# Reading a Helical Interface: Binder Variants against a MarR Family Regulator

The target is a MarR family transcriptional regulator from Acidobacteriota; the sequence shown may be only one of its domains.

Target sequence: MSAPVEVLSRLLWLRDTAALPDRALADQLGLEPTALAALVRSHPERFHESLVFPLTAEERQKIPDAPVLAFTEAGAALLTGLLPEKEPALLGLLPAFAEARHVLTSQAELSARLAALEQKLEMVISALQGEAEEDAHPEHRIGFVAEDLPKGLKAKQRIAGKG

Starting binder, the first reference: SRRSRRRKRIRKLLSMLDELEIEAEEAIKEVRPEIRHLRELLESSDEDDSELVRQLLRFAKILARLLRFKARARQARKKYAAQLR

Here is the predicted structure of the unmutated complex.
Amino acid sequence: MSAPVEVLSRLLWLRDTAALPDRALADQLGLEPTALAALVRSHPERFHESLVFPLTAEERQKIPDAPVLAFTEAGAALLTGLLPEKEPALLGLLPAFAEARHVLTSQAELSARLAALEQKLEMVISALQGEAEEDAHPEHRIGFVAEDLPKGLKAKQRIAGKG
Amino acid sequence: SRRSRRRKRIRKLLSMLDELEIEAEEAIKEVRPEIRHLRELLESSDEDDSELVRQLLRFAKILARLLRFKARARQARKKYAAQLR
């Protein structure tokens, strides 16, 4: 299994993006997860929440064996760049994140297109039904007006019954 | 005439159905390669990859909805086109 496919298979797909578990990044770098956590803590001015973040309680409940920290693409690249001679890990990391980005973008775009199509179809079908009903039974539409000709409270009484 | 105007509106609506079917077919042509690609990625993976499987299922659901959409549009077009003949 190639490094990009191995990284891709371990990505978490959350917060409308992809993030790499600390364990997975550590494996790619040949480090322990605790060493990554120490590096993040030692550079607080570089690793703000947009780059690396702990999972929420809700996220942890939904993810088997949830990680302590998850890294965005930028966070993973930054961490890799802080370590001497670890740049080759980017050959697995960056293509994996690019593929995840493509999948998420494509799925979101297709979902939005489909929802818009479904809404338009309902509108067109409803309009067609209205034209067919008007053509077939024009007196029924006029009759509704006569049935709903109440003196205010009488219409309320008829709709609500005898209450 | 009132009947003539109604028939023009129906023809316009049927033309809109044709456009919607074309758009759905274009989306299907985009979805099928994504499904194939994800399936190929899963075949090359040695690990249990529930995230890629979830994404594959999401695209499969989109495809199923698009196919149902096309069937509904075709059924409506057939039903109401008969009223113009």
């Amino acid at each position: 299994m190639s490094a990009p496919v191995e990284v891709l298979s371990r990505l978490l797909w959350l917060r409308d993006t992809a993030a790499l578990p600390d364990r997975a990044l550590a494996d790619q770098l040949g480090l322990e997860p605790t060493a990554l956590a120490a590096l993040v803590r030692s550079h607080p001015e570089r690793f703000h929440e947009s780059l690396v973040f702990p999972l929420t309680a809700e996220e942890r409940q939904k993810i088997p064996d949830a990680p302590v920290l998850a890294f965005t693409e930028a966070g993973a690249a930054l961490l890799t760049g802080l370590l001497p001679e670890k740049e080759p890990a980017l050959l697995g990391l960056l293509p994996a994140f690019a593929e995840a980005r493509h999948v998420l973008t494509s799925q979101a775009e297709l979902s939005a297109r489909l929802a818009a199509l479904e809404q338009k179809l309902e509108m067109v079908i409803s309009a067609l039904q209205g034209e067919a009903e008007e053509d077939a039974h024009p007196e029924h539409r006029i009759g509704f007006v006569a049935e709903d000709l109440p003196k205010g409270l009488k219409a309320k009484q008829r709709i609500a019954g005898k209450g | 005439s009132r009947r003539s105007r109604r028939r023009k509106r129906i023809r316009k609506l049927l033309s809109m159905l044709d456009e919607l079917e074309i758009e759905a077919e274009e989306a299907i042509k985009e979805v099928r390669p994504e499904i194939r690609h994800l399936r190929e990625l899963l075949e090359s993976s040695d690990e249990d990859d529930s995230e890629l499987v979830r994404q594959l299922l999401r695209f499969a659901k989109i495809l199923a909805r698009l196919l149902r959409f096309k069937a509904r549009a075709r059924q409506a077009r057939k039903k109401y086109a008969a009223q113009l003949r």

Structures and outcomes alike are computed: nothing was measured in a laboratory, and each effect was called from how favorably a structure prediction model rated the interface.

## L14M/E51R/F59M

L14, on the binder's first helix, packed against the target's L128. On the second helix, E51 lay against the target's W13, and F59 filled a site formed by V103, S106, Q107 and L110. All three were replaced together.

L14M/E51R/F59M seemed to diminish predicted affinity greatly, and the reference was kept. R51 gained side-chain hydrogen bonds to the backbone of the target's L8, S9 and L11, but M14 had no steady contact and M59 kept only Q107. The lost nonpolar contact probably outweighed the new polar bonds, although the three effects cannot be separated.

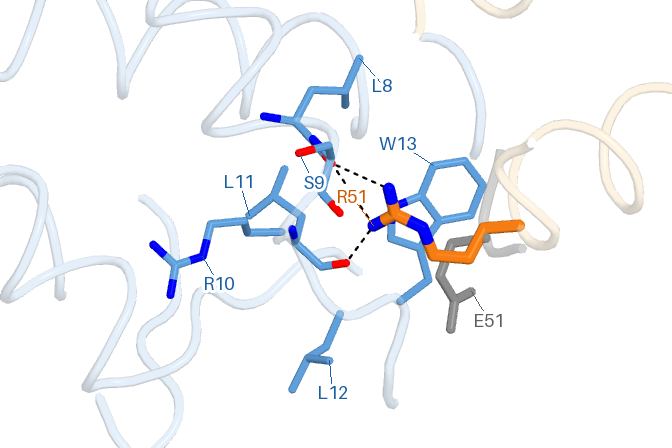
E51R, with the old side chain in gray, the new one in orange and target residues, including L8, S9, L11 and W13, in blue. Each close-up shows one of several predicted models, with close polar atoms joined by dashes; the text counts only contacts that most of the models share.

## R9Y/F59Q/Y80T

In the reference, R9 on the first helix paired its positive charge with the target's E131. F59 occupied its site around V103 and L110, and Y80, near the end of the second helix, packed on L128, Q129 and A132. This variant changed all three.

Applied to the reference, R9Y/F59Q/Y80T strongly disfavored binding, according to the model, and was not carried forward. Y9 still lay against E131 but without the salt bridge. Q59 and T80 made only slight contacts, T80 with L128 alone. Exchanging two aromatic side chains for smaller or more polar ones, and losing a charge pair, are likely causes, though their shares are unknown.

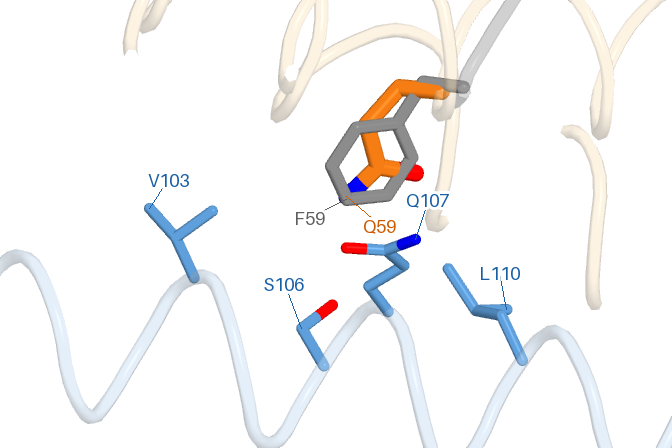
F59Q beside the target's V103, S106, Q107 and L110.

## L52R/I62V

L52 and I62 both belong to the nonpolar face of the second helix. L52 packed on the target's L8 and W13, while I62 covered L110, S111 and L114.

In silico, L52R/I62V should markedly lower affinity for the target, so the reference stood. R52 hydrogen-bonded to the backbone of L11 but no longer packed on L8 or W13. V62 made only slight contact with its former neighbors. A charged side chain in a nonpolar setting, together with a shorter one at 62, plausibly explains the loss; neither replacement was tested alone.

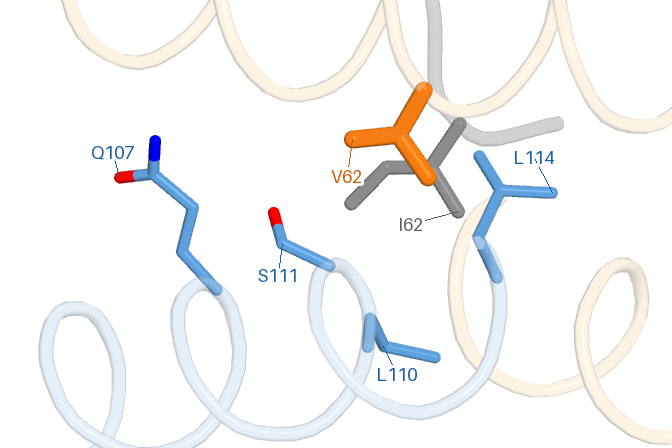
I62V near the target's Q107, L110, S111 and L114.

## A27Q/Q55S

A27, on the first helix, came only lightly against the target's L110 and R113. Q55, on the second, packed on W13 and V103. One replacement lengthened a side chain, and the other shortened one.

Under A27Q/Q55S, predicted binding to the target was better, and both replacements entered the reference. Q27 now packed properly on L110 and R113, while S55 exchanged its packing for a hydrogen bond to W13. E51 also gained a side-chain hydrogen bond to the backbone of W13. Some nonpolar contacts of L52, F59 and I62 were lost, so the gain may reflect the longer reach of Q27 and the new polar bonds, but it cannot be assigned to either position.

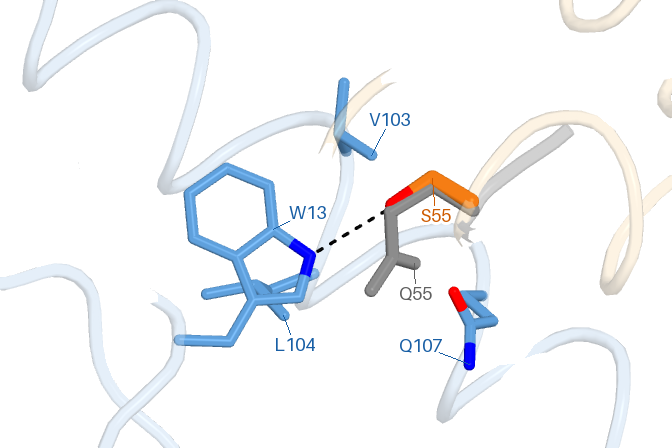
Q55S near the target's W13, V103, L104 and Q107.

## H37W/E51A

H37, on the first helix, hydrogen-bonded to the target's E99. E51 packed on L12 and W13, and its side chain hydrogen-bonded to the backbone of W13.

The H37W/E51A variant bound the target much worse, probably, and the reference was unchanged. W37 packed on L8 and E99 without the former hydrogen bond. A51 still touched L11, L12 and W13, and its own backbone now bonded to W13. Losing two polar side-chain links may have contributed, but several new contacts appeared elsewhere, and the contacts do not account for so large a drop.

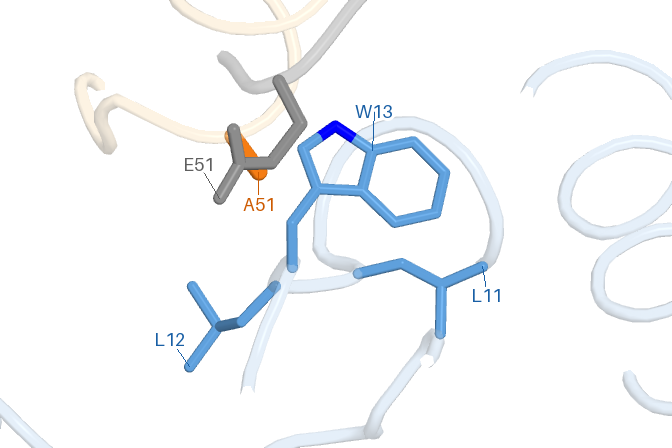
E51A beside the target's L11, L12 and W13.

## L20M/Q27K/H37L

Three first-helix positions changed here. L20 packed on the target's K120 and L121, Q27 on L110 and R113, and H37 hydrogen-bonded to E99.

L20M/Q27K/H37L probably impaired binding severely, by the model's estimate, and was set aside. M20 kept both of its predecessor's contacts. K27 retained L110 but not R113, and L37 packed on E99 without a hydrogen bond. Nearby, E30 lost its salt bridge with R113, though E23 formed one. Placing a positive lysine near the positive R113 was probably unfavorable, but the trio does not show how much each member cost.

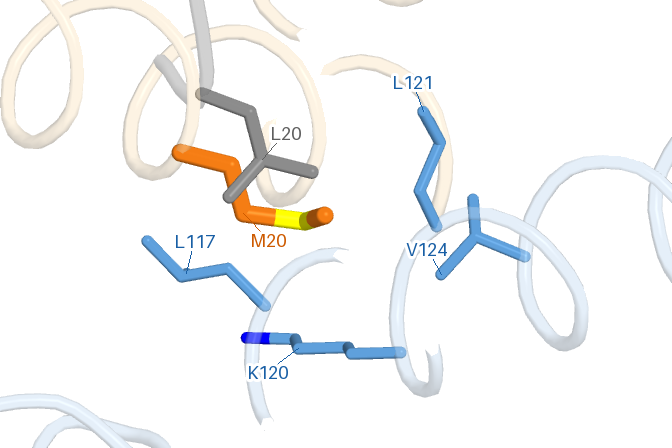
L20M near the target's L117, K120, L121 and V124.

## S55I/L66R

S55 held its hydrogen bond to the target's W13. L66, further along the second helix, packed on L114.

S55I/L66R seemed to diminish predicted affinity greatly, leaving the reference in place. I55 packed on W13 and V103 but gave up the hydrogen bond, and R66 only grazed L114. E51 also lost its hydrogen bond to the backbone of W13. The likeliest cost was a charged arginine where a nonpolar leucine had met another leucine, although S55I may have contributed.

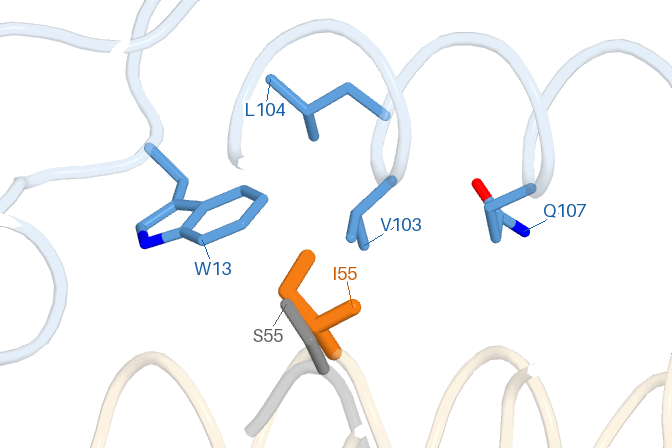
S55I near the target's W13, V103, L104 and Q107.

## I10L/L13H

I10 and L13 lie near the start of the first helix. I10 packed on the target's E131, and L13 on V124, A127 and L128.

Applied to the reference, I10L/L13H was binding-neutral by prediction, and it was not adopted. L10 touched L128 and E131 only lightly. H13 kept A127 and L128, lost V124 and gained a hydrogen bond to E131, while R9 formed a salt bridge with E134. The new polar contacts may have balanced the lost nonpolar ones.

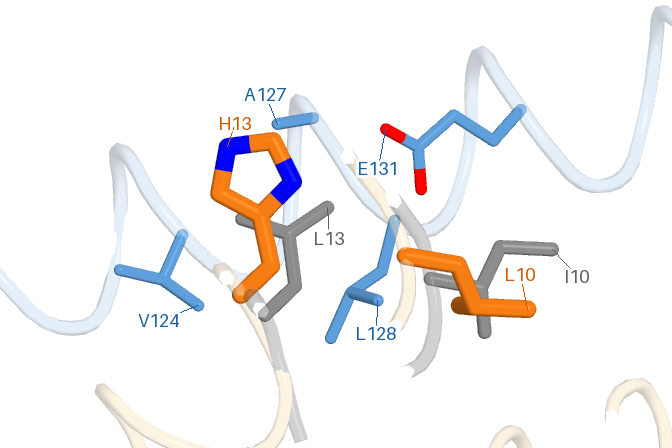
I10L and L13H near the target's V124, A127, L128 and E131.

## S50K/F69A

S50, in the loop between the helices, made slight contact with the target's S9. F69, on the second helix, packed on L117, E118 and L121.

In silico, S50K/F69A should lower affinity for the target, and the reference was retained. K50 made only a slight contact, now with P64, and A69 was left with faint contacts to L117 and L121. The loss of a large aromatic surface at 69 is the plainer explanation, although S50K was not tested separately.

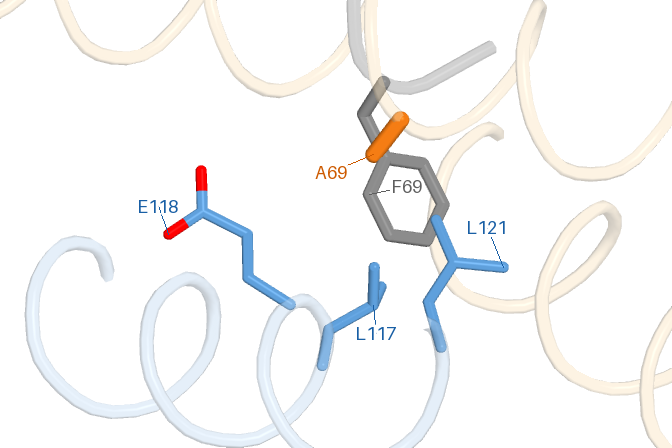
F69A beside the target's L117, E118 and L121.

## L20Q/Q27R/L66I

L20 packed on the target's K120 and L121, Q27 on L110 and R113, and L66 on L114. The variant replaced all three.

Under L20Q/Q27R/L66I, predicted binding to the target was worse, and none of the changes was kept. Q20 retained both contacts and added a side-chain hydrogen bond to the backbone of L117. I66 still packed on L114. R27, however, lost L110 and sat close to R113, a residue of the same charge. That repulsion is a reasonable suspect, not an isolated cause.

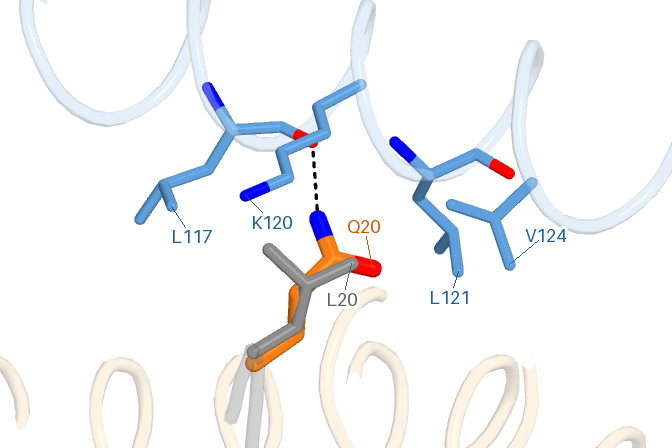
L20Q near the target's L117, K120, L121 and V124.

## R3K/R6V

R3 made no steady contact with the target. R6, one turn further along the first helix, packed on E131, E134 and D135 and formed salt bridges with all three.

The R3K/R6V variant bound the target about equally, probably, and the reference remained as before. K3 made slight contact with D135, and V6 packed on the same three acids without its predecessor's charge. R7 formed a salt bridge with D135, which may have helped offset the loss.

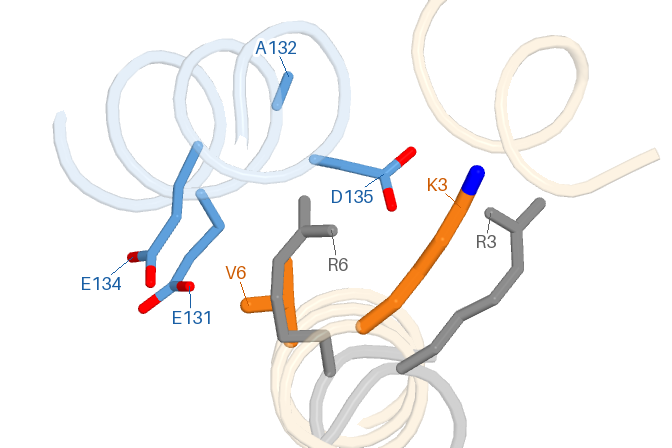
R3K and R6V near the target's E131, A132, E134 and D135.

## L13Y/S44E/I62M

L13 packed on the target's V124, A127 and L128. S44, at the end of the first helix, only brushed M1 and V5. I62, on the second helix, now packed on S111 alone.

L13Y/S44E/I62M probably improved binding, in the model's view, and all three replacements joined A27Q and Q55S in the reference. Y13 kept the same three neighbors. E44 packed on M1 and V5, and its side chain hydrogen-bonded to S2, including the backbone. M62 reached Q107, L110, S111 and L114. The longer side chains at 44 and 62 may have helped by widening contact, but the gain belongs to the group.

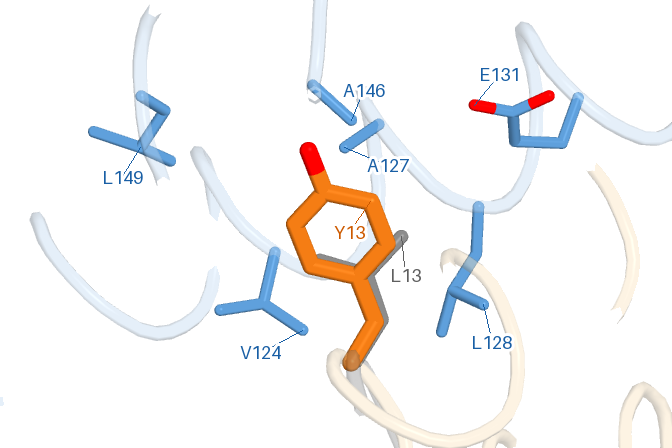
L13Y near the target's V124, A127, L128 and E131.

## R6Q/L41Y

R6 packed on the target's E131 and D135, with a salt bridge to D135. L41, on the first helix, packed on L8 and E99.

R6Q/L41Y seemed to leave predicted affinity intact and was not carried forward. Q6 hydrogen-bonded to D135 and to the backbone of E131. Y41 kept L8 and E99 and added V5. Hydrogen bonds may have made up for the missing salt bridge at 6, while the larger ring at 41 brought no visible advantage.

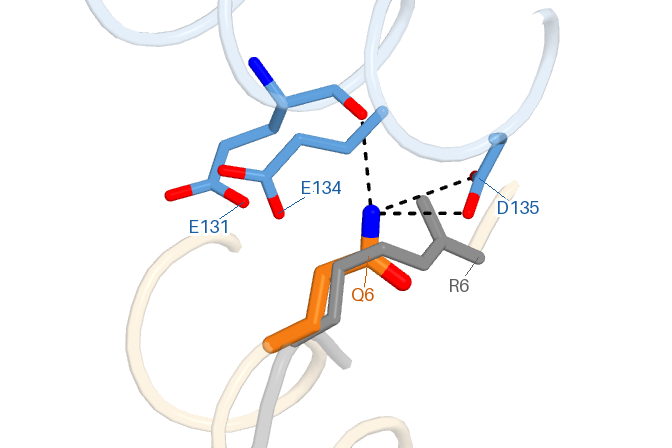
R6Q beside the target's E131, E134 and D135.

## H37M/R58I

H37 both hydrogen-bonded to and packed on the target's E99. R58, on the second helix, packed on Q107.

Applied to the reference, H37M/R58I was predicted to be binding-neutral, so the reference stayed. M37 packed on E99 and H102, and I58 kept Q107. Retained packing may have offset the lost hydrogen bond, although V31, L41 and F59 each gave up a contact.

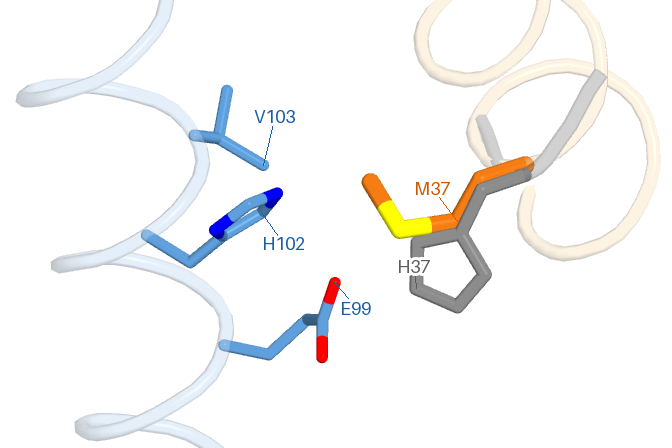
H37M near the target's E99, H102 and V103.

## R6Q/E19D

R6 again began with its salt bridge to the target's D135 and its packing on E131 and D135. E19, on the first helix, had no steady target contact.

In silico, R6Q/E19D should not alter affinity for the target, and the reference did not change. Q6 formed hydrogen bonds to D135 and the backbone of E131, as it had alongside L41Y. D19 remained without steady contact. Conserving negative charge at a position away from the target would be expected to matter little.

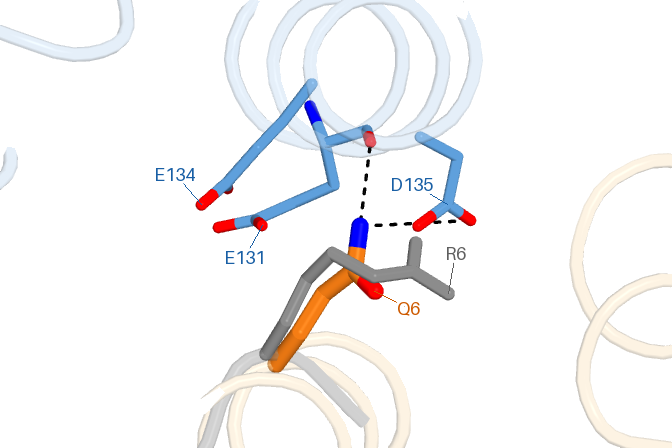
R6Q, here paired with E19D, near the target's E131, E134 and D135.

## K12A/Q27K/E51G

K12, on the first helix, had no steady target contact. Q27 packed on the target's R113 and L117. E51 packed on L12 and W13 and hydrogen-bonded through its side chain to the backbone of W13.

Under K12A/Q27K/E51G, predicted binding to the target was worse, and the reference was preserved. A12 stayed clear of the target. K27 packed on L110 instead, and E30 lost its salt bridge with R113. G51 bonded to L11 and W13 through its backbone, but had no side chain to pack. Like charges near R113 and the missing glutamate side chain are both plausible causes.

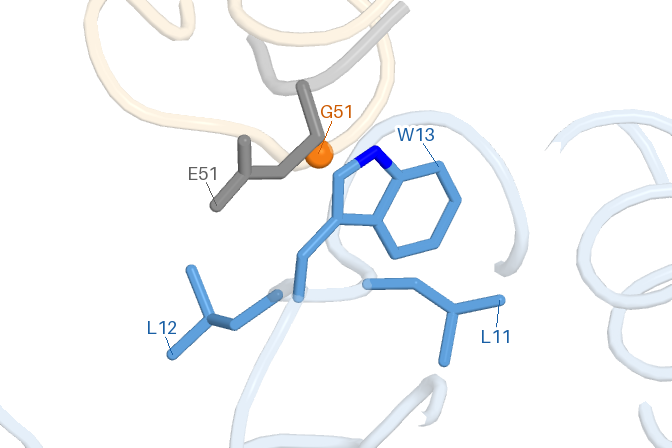
E51G beside the target's L11, L12 and W13.

## E19D/L41Y

E19 made no steady target contact, while L41 packed on the target's L8 and E99.

The E19D/L41Y variant bound the target about equally, probably, and was not adopted. D19 again had no steady contact. Y41 packed on V5, L8 and E99, while H37 lost its packing on E99. That exchange may explain why the larger aromatic side chain gave no net gain.

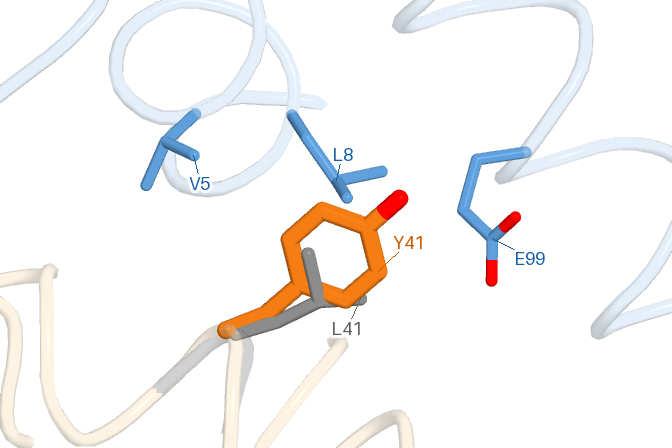
L41Y near the target's V5, L8 and E99.

## R5H/E34S/F59T

R5, near the start of the first helix, had no steady target contact. E34 hydrogen-bonded to the target's H102 and S106 and packed on H102. F59 packed on S106, Q107 and L110.

R5H/E34S/F59T probably impaired binding, on the computed evidence, and the reference was left untouched. H5 still made no steady contact, and S34 made none either. T59 formed a hydrogen bond to Q107 but lost the broader packing. Shorter side chains at 34 and 59 likely left contacts unfilled, with no way to divide the cost between them.

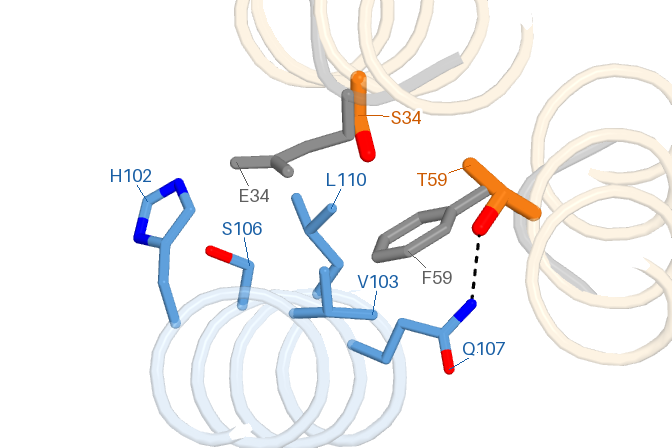
E34S and F59T near the target's H102, V103, S106, Q107 and L110.

## The Final Design

The last reference was the best design overall: the starting binder with L13Y, A27Q, S44E, Q55S and I62M. It was predicted to bind far better than the start, with a confidently modelled interface. Whether it binds in reality is unknown.

Final binder: SRRSRRRKRIRKYLSMLDELEIEAEEQIKEVRPEIRHLRELLEESDEDDSELVRSLLRFAKMLARLLRFKARARQARKKYAAQLR

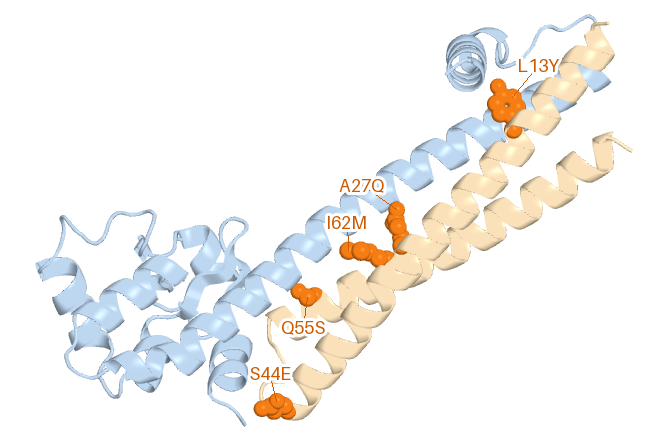
The whole final complex, with the target in pale blue, the binder in pale orange and the side chains that differ from the start as orange spheres.

## What This Target Wants from a Binder

The predictions favor two binder helices that set nonpolar side chains against the target's leucine-rich surface and place charged ones at its edges. On the second helix, F59, L52, L66 and F69 form the apparent core. Every variant that replaced F59, with methionine, glutamine or threonine, was predicted to be worse, though always alongside other changes. Arginine at 52 or 66 and alanine at 69 also appeared only in losing groups. At 62, long, flexible methionine belonged to a favorable group, and shorter valine to an unfavorable one.

Near the target's R113, the predictions favor neutral glutamine at 27. Lysine and arginine there always accompanied losses, so added positive charge is best avoided, while E30 supplies a matching negative one. Around W13, glutamate at 51 and small, polar serine at 55 look suitable; arginine, alanine and glycine at 51 all fell in losing groups. Glutamate at 44 suits the contacts with M1, S2 and V5, and glutamate at 34 can engage H102 and S106.

The target's acidic residues, E118, E122, E131, E134 and D135, invite basic partners such as R65, R72, R9, R6 and R2. Not every one is indispensable: position 6 tolerated valine and glutamine in the model. Position 41 accepted tyrosine, and position 13 histidine, without predicted gain or loss in their groups. Position 37 is less clear, since methionine was tolerated but tryptophan and leucine appeared in losing groups. Because most replacements were tested together, these preferences are best treated as hypotheses for single-change tests.